A tyrosine on a helix near the N-terminus marked this site on a Mor transcription activator domain-containing protein from Pasteurellaceae. Its ring offered a surface to pack against, and its hydroxyl a partner for hydrogen bonds. The binder was a nanobody, numbered sequentially along its chain, as was the target. All structures and binding effects described here were predicted by computation, and none was measured.

Target sequence: MLSFKEFAYAFQSSVQEAEALGLKGEELSSKALKTFQFKCGGLNLYIPKWKSSHQTSDRDKAIIEEFNGINHTELAKKYGLSVQWIYSILRKSKKKQEKAQNETH

Starting nanobody: EVQLQASGGGFVQPGGSLRLSCAASGYSIRLFPVGWFRQAPGKEREFVSAIQSTPESTTYYADSVKGRFTISRDNSKNTVYLQMNSLRAEDTATYYCAPGLFRGGKFHPESPDYWGQGTQVTVSS

Folding the sequences together gives this model.
């Protein structure tokens, strides 16, 4: 069974794959939904209420703090996430860090 | 534990063919796209091919390999393949398969640090 975060990344990939086909507007959303059904059809999905994102943010902060440059797989195992998810968390942190560094002066 | 391990490389004459395999564990090729990259000694790693995780399995190729290489996938084996035909000396490289996502219409791999060792393809007479 996939976690909601894994479903969310599969949905994101579905949208991005539709964009890569050059689709826009309604054609894009329709194709993204069809692709998402292809990836995840037949699975049960619990969609948490929007407020549960605080717990996800705290976990993400812990992952960022524990990352040492080479422990992606260990973090994925420890927190019960896919490695793709760990990469995504760390990439977002790296992008924030680069932006803050550029804005310091 | 996530690994995308390339295999199937070898020594081949110009004009020959090889089929590379990318066996994934801990990474679902049904959910996410996969790409192939290659690196020759002294050169930067370059994009070769990518395949979407859609029913149509839409494919993308670098201009240098278009018409000669074919990427495909088998979700039941969690494996992606690269069929390389009409091989040339300039195709000599270590080949890697990589997890990633599309952004802006292009395949962007995740960090290469953990893709495995790759597989050597050598094209020589």
């Amino acid at each position: 069974m996939l976690s909601f975060k894994e479903f969310a990344y599969a949905f994101q990939s579905s949208v991005q794959e539709a964009e890569a086909l050059g689709l826009k507007g309604e054609e894009l959303s329709s194709k993204a939904l069809k692709t998402f059904q292809f990836k995840c059809g037949g699975l049960n999905l619990y969609i948490p209420k929007w407020k549960s994102s605080h717990q996800t943010s705290d976990r993400d902060k812990a992952i960022i703090e524990e990352f040492n440059g080479i422990n992606h797989t260990e973090l994925a195992k420890k927190y019960g996430l896919s490695v793709q998810w760990i990469y995504s968390i760390l990439r977002k942190s790296k992008k924030k860090q680069e932006k803050a560094q550029n804005e310091t002066h | 534990e996530v690994q995308l391990q390339a295999s199937g490389g070898g020594f081949v004459q110009p004009g020959g063919s090889l089929r590379l395999s990318c066996a994934a564990s801990g990474y679902s090729i049904r959910l996410f796209p996969v790409g192939w990259f290659r690196q020759a000694p002294g050169k930067e790693r370059e994009f070769v091919s990518a395949i979407q995780s859609t029913p149509e399995s839409t494919t993308y190729y670098a201009d240098s390999v278009k018409g000669r290489f074919t990427i495909s996938r088998d979700n039941s084996k969690n494996t992606v393949y690269l069929q390389m035909n009409s091989l040339r000396a300039e195709d000599t490289a270590t080949y890697y398969c990589a997890p990633g996502l599309f952004r802006g219409g292009k395949f962007h791999p995740e960090s290469p640090d953990y893709w495995g060792q790759g597989t050597q393809v050598t094209v020589s007479s």

At the start, the nanobody's CDR1 loop lay against that tyrosine, Y9, and against target L2, F38 and K39. CDR2 gathered around target E17 and reached L21, K31 and F38, while CDR3 covered target S13, Q16, E17 and A20. Every mutation below was made in the nanobody, and each candidate was built on the best design so far and compared with it.

## Candidate 1

F32H+L101R+E110W increased predicted affinity. In CDR1, F32 had packed against target Y9, A10 and S13, whereas H32 kept only Y9. In CDR3, L101 had rested on target S13, but the longer R101 lay along Y9 and hydrogen-bonded to Q12 and Q16, plausibly a better match for this polar helix face. W110 packed on Y9 and hydrogen-bonded to it, where E110 had made no lasting contact. The pose shifted, and all three mutations were carried forward, their separate contributions unknown.

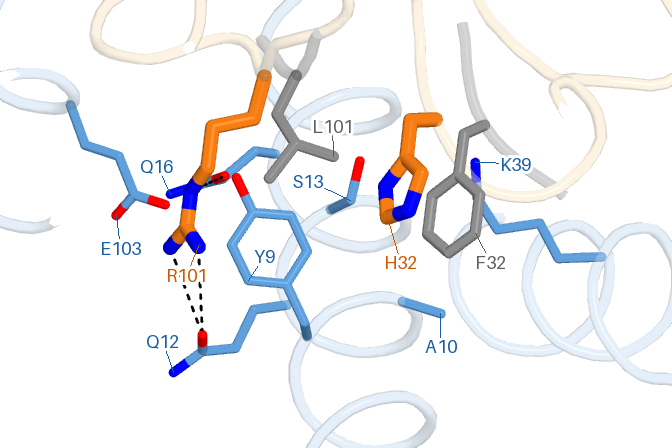
L101R and F32H are shown near target Y9, Q12, S13 and Q16, with old side chains gray, new ones orange and target residues blue. Each close-up shows one of several predicted models, with close polar atoms joined by dashes; the discussion ignores those that don't recur across predictions.

## Candidate 2

With P33Q+G100P+S111E, predicted affinity was essentially unchanged. Q33 kept the proline's packing on target E17 and added a backbone hydrogen bond to S13. P100 lost the glycine's faint touch on target Y9, and position 111 stayed off the interface. As the pose moved, gains and losses elsewhere may have cancelled out. The mutations were not kept.

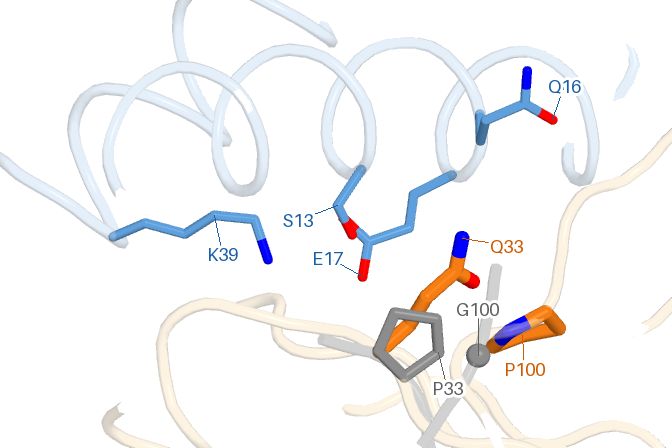
P33Q and G100P are shown with target S13, Q16, E17 and K39.

## Candidate 3

The S53G+P55Y candidate was predicted to bind far more weakly and was dropped. In CDR2, S53 had made backbone hydrogen bonds with target E17 and K39, and P55 had packed on F38. No reliable placement emerged for the variant, so its contacts could not be read. Adding a flexible glycine while removing a rigid proline may have unsettled the loop.

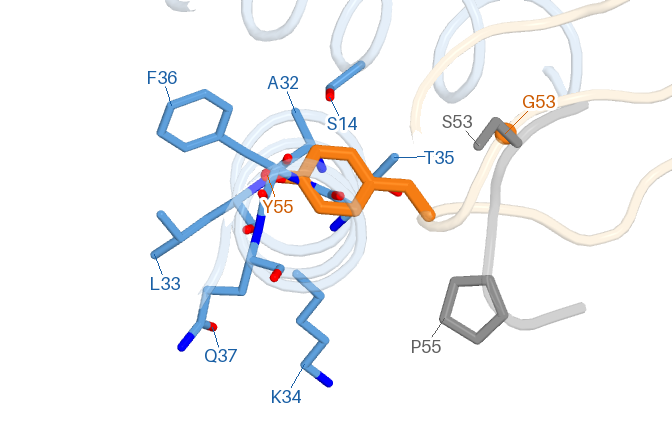
P55Y and S53G are laid onto the earlier design's pose, near target K34, T35 and F36.

## Candidate 4

R30K+P33A+T54K brought a large decrease in predicted affinity. Binder R30 had packed on target F38 and hydrogen-bonded to its backbone, P33 had touched E17, and T54 had sat against E17 and T35. The new arrangement was too uncertain to interpret. Lysine might have been too long for the threonine's place, but any of the mutations could have been responsible, and none was kept.

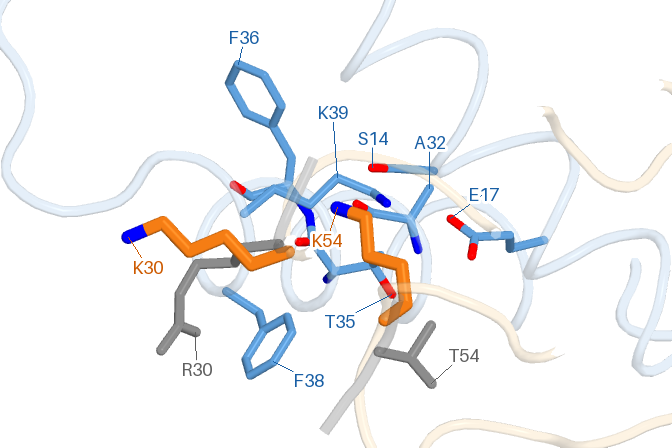
T54K and R30K are laid onto the earlier design's pose, beside target E17, T35, F38 and K39.

## Candidate 5

Q52M+S53A+P55E gave a nanobody predicted to bind more tightly. Q52 had packed on target E17 and hydrogen-bonded to its backbone. M52 gave up that bond but extended the packing to A20 and L21, a nonpolar patch that probably suited its flexible, hydrophobic side chain. A53 retained the backbone bond to target E17 but not to K39, and E55 took over the proline's packing on F38. The pose adjusted, and this became the best design so far.

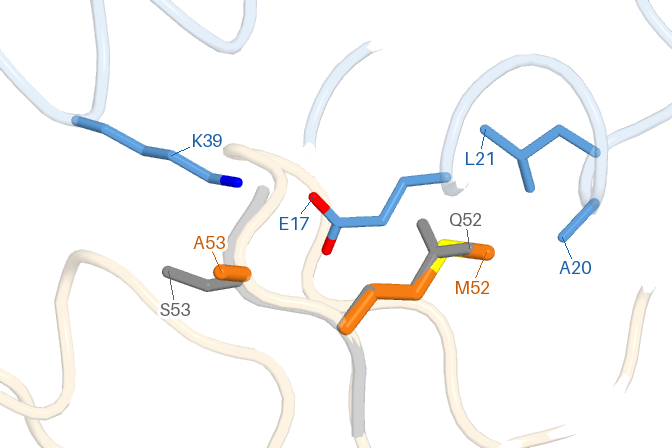
Q52M and S53A are shown with target E17, A20, L21 and K39, the old binder laid onto the new pose.

## Candidate 6

After R30L+A53H+D113W, predicted affinity fell sharply, and no trustworthy complex was obtained. Leucine could not reproduce the side-chain hydrogen bond from binder R30 to the target F38 backbone. Histidine may have crowded the spot where A53 bonded to target E17 through its backbone. Binder D113 had made no stable contact. The set was discarded.

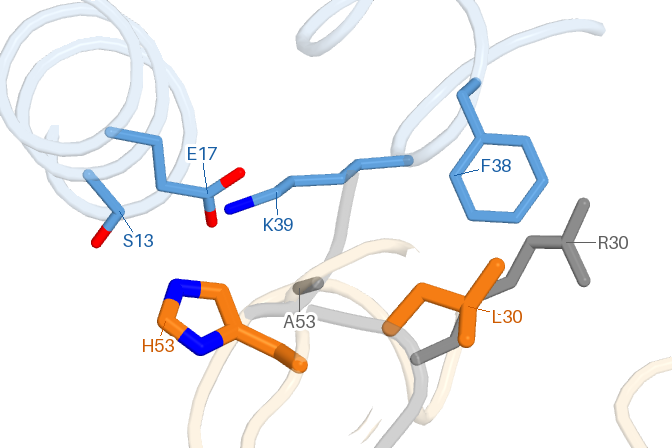
A53H and R30L are shown near target S13, E17, F38 and K39.

## Candidate 7

P33L+F102Q+S111K was predicted to weaken binding greatly and was left behind. Binder P33 had packed on target E17 and F102 on A20, while S111 had no steady partner. The variant's position on the target was unresolved. One possibility is that a polar glutamine covered the methyl group of A20 less well than an aromatic ring did.

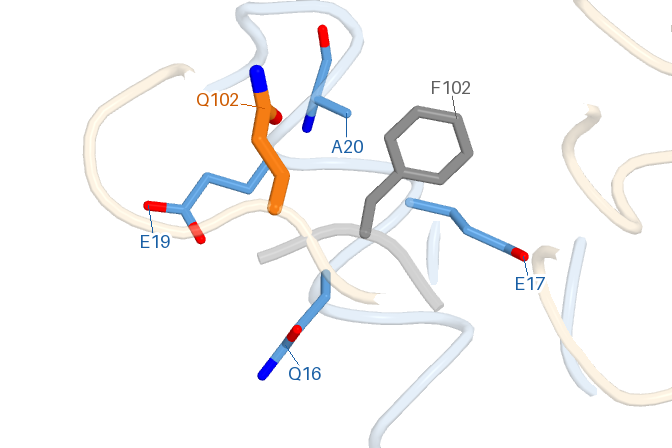
F102Q is shown beside target Q16, E17, E19 and A20.

## Candidate 8

For R30I+R101Q, the prediction was much weaker binding. I30 lost the arginine's hydrogen bond to the target F38 backbone, although it packed on F38 and K39 and made a backbone bond to K39. Q101 merely packed on target Q16, whereas R101 had hydrogen-bonded to it and lain against Y9. The pose moved, and binder L31 lost its packing on K39. Arginine's reach and hydrogen bonding seemed to matter at one or both positions, and both arginines stayed.

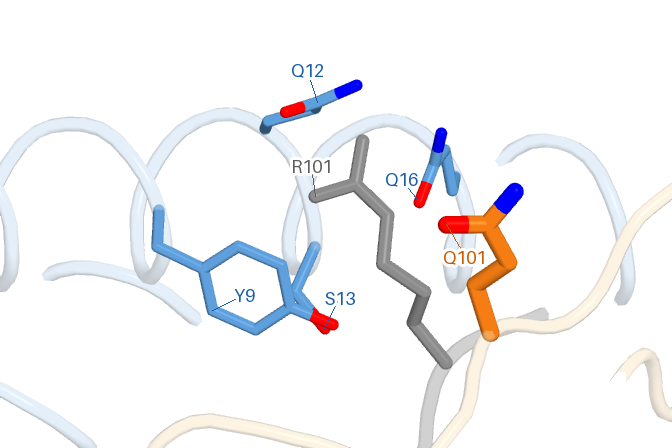
R101Q is shown with target Y9, Q12, S13 and Q16.

## Candidate 9

A steep decrease in predicted affinity followed M52L+E55P+W110E. Binder M52 had spanned target E17, A20 and L21, E55 had lain on F38, and W110 had hydrogen-bonded to Y9. Without a dependable pose, the cause remained open, though branched leucine may have fitted less well than methionine. Two of the mutations restored starting residues, a reminder that these need not be safe once their neighbours have changed. None was retained.

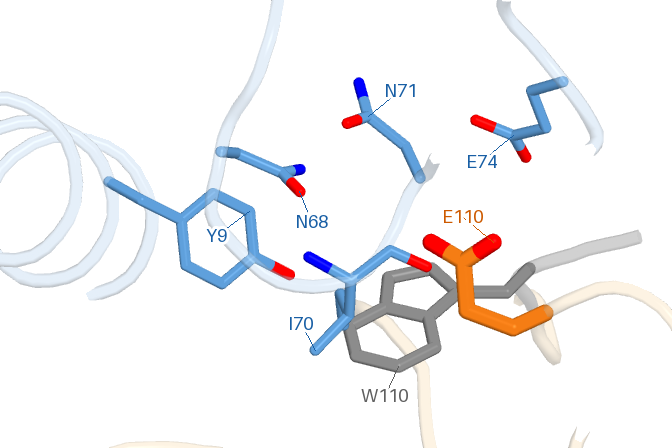
W110E is shown with target Y9, N68, I70, N71 and E74.

## Candidate 10

Y27G+S57G raised predicted affinity, and both mutations were kept. Neither position, in CDR1 and CDR2 respectively, held a steady target contact before or after. The pose shifted, however: binder H32 and the backbone of G100 gained hydrogen bonds to target Y9, while W110 lost its bond to Y9 and L31 its backbone bond to K39. The glycines may have acted indirectly, by letting the loops settle differently.

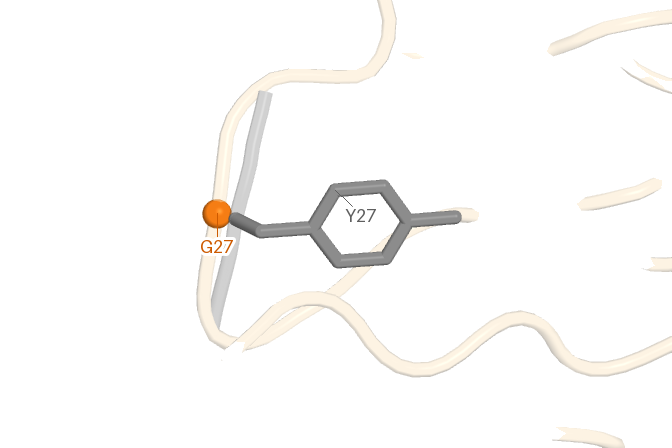
Y27G is shown with the old binder laid onto the new pose and no target residue close enough to be drawn.

## Candidate 11

The nanobody carrying S28P+W110E was predicted to bind more tightly and became the best design so far. S28 had had no regular partner, but P28 packed on target L2, adding nonpolar contact and perhaps stiffening CDR1. E110 only grazed target Y9, on which W110 had packed, and binder R30 lost its hold on F38. The tryptophan was therefore dispensable in this setting, and its reversal alone seemed an unlikely explanation for candidate 9.

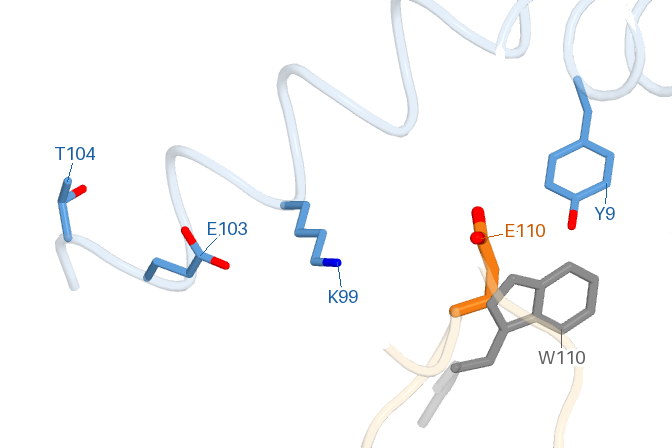
W110E is shown with target Y9, K99, E103 and T104.

## Candidate 12

M52H+F102V lowered predicted affinity by a wide margin and was rejected. H52 packed on target E17 and L21 just as M52 had, though with a more polar side chain. V102 only brushed target Q16, E17 and A20, whereas F102 had packed on A20. Valine was probably too short, but the histidine could have contributed too.

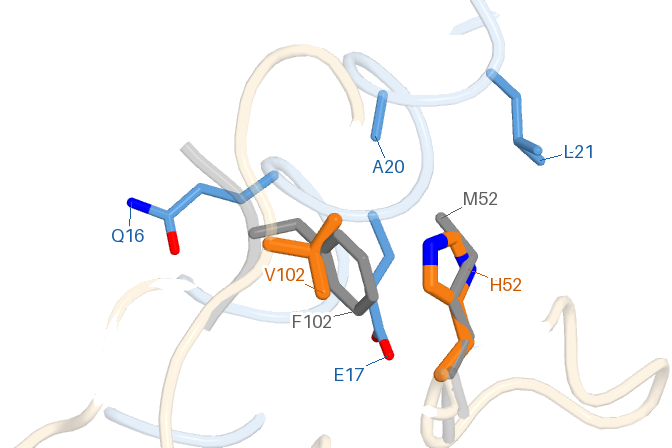
M52H and F102V are shown with target Q16, E17, A20 and L21.

## Candidate 13

Predicted affinity decreased with R30A+R103P+E110I. A30 scarcely reached target K39, against which R30 had packed. In CDR3, P103 packed on target Q16 and I110 on Y9, both replacing marginal contacts, and F102 also gained Q16. Binder R101, however, lost its hydrogen bond to target Q12. The added packing apparently did not make up for the losses, and the mutations were set aside.

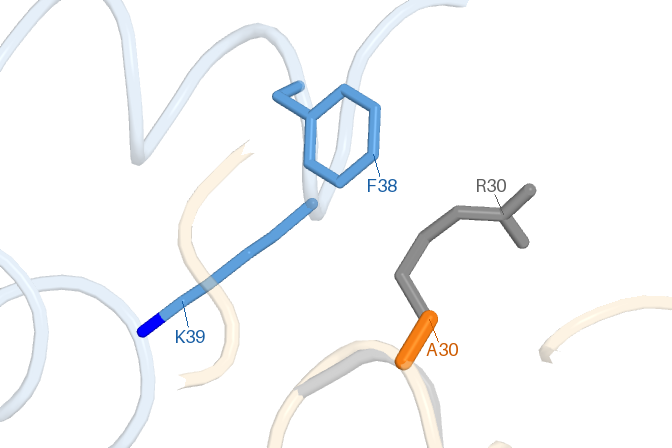
R30A is shown beside target F38 and K39.

## Candidate 14

H32F+A53S+E55P, which restored three starting residues, was predicted to bind more weakly and was not adopted. F32 still packed on target Y9 but lacked the histidine's hydrogen bond. S53 added hydrogen bonds to target E17 and K39, P55 touched T35 as well as F38, and binder E110 gained a bond to Y9. More contacts thus did not mean a better prediction. Losing the H32 bond was one possible cause, though it was not isolated.

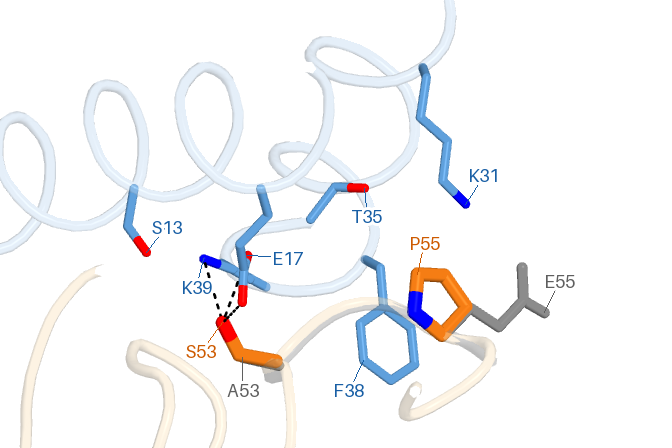
A53S and E55P are shown with target E17, K31, T35, F38 and K39.

## Candidate 15

Under P33V+E55V, predicted affinity went down. V33 packed on target E17 and V55 on F38, like the residues they replaced, and binder T54 gained a backbone hydrogen bond to E17. The contacts did not explain the decrease. Neither valine was carried forward.

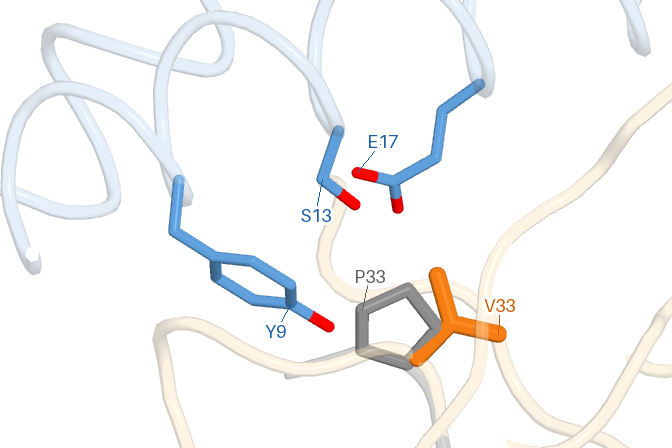
P33V is shown near target Y9, S13 and E17.

## Candidate 16

R30K+G100S+R101P led to far weaker predicted binding and was not kept. K30 preserved the packing on target K39, added packing on F38 and hydrogen-bonded to the F38 backbone. S100 still bonded to target Y9, as the glycine backbone had. P101, however, lost the arginine's packing on target Y9 and Q16 and its hydrogen bond to Q12. That was the likeliest cause and agreed with candidate 8, although position 30 changed in both.

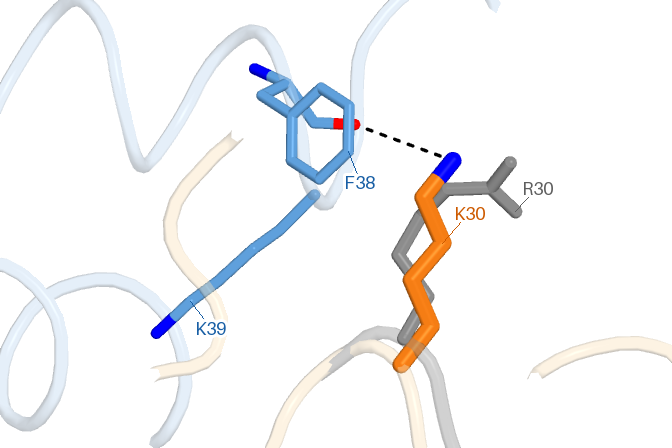
R30K is shown beside target F38 and K39.

## The resulting design

The best design overall was candidate 11, which differed from the start by Y27G+S28P+F32H+Q52M+S53A+P55E+S57G+L101R. It was predicted to bind far more tightly than the starting nanobody, and its interface was modelled with confidence.

Final nanobody: EVQLQASGGGFVQPGGSLRLSCAASGGPIRLHPVGWFRQAPGKEREFVSAIMATEEGTTYYADSVKGRFTISRDNSKNTVYLQMNSLRAEDTATYYCAPGRFRGGKFHPESPDYWGQGTQVTVSS

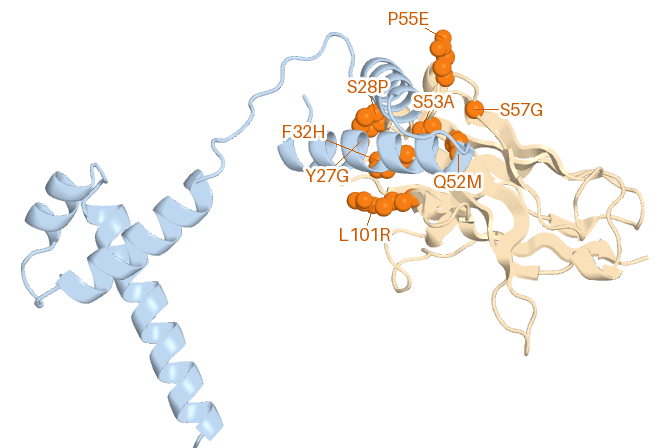
The whole final complex is shown with the target pale blue, the binder pale orange and the side chains that differ from the start as orange spheres.

## What the target wants

The predictions favored surrounding target Y9 with both packing and hydrogen bonds. Binder L31 packed on it, H32 did both, the G100 backbone bonded to it, and the long, polar R101 lay against it while reaching Q12 and Q16. At the target's A20 and L21 patch, they favored sizeable hydrophobic side chains, with methionine at binder position 52 and phenylalanine at 102.

Around target E17, the preferred residues were compact ones: binder P33, A53 and T54, although glutamine at 33 was tolerated in one combination. At the edges, binder P28 and L31 covered target L2, R30 and L31 packed on K39, and E55 lay on F38. Binder E56 and E1 formed salt bridges with target K31 and K5, respectively, but neither was varied.

The changes to avoid were replacing binder R30 or R101, putting a smaller or polar residue at 102, and adding bulk at 53 or 54. Every candidate with such a change had lower predicted affinity, but mutations always came in groups, so these preferences remained inferences about combinations.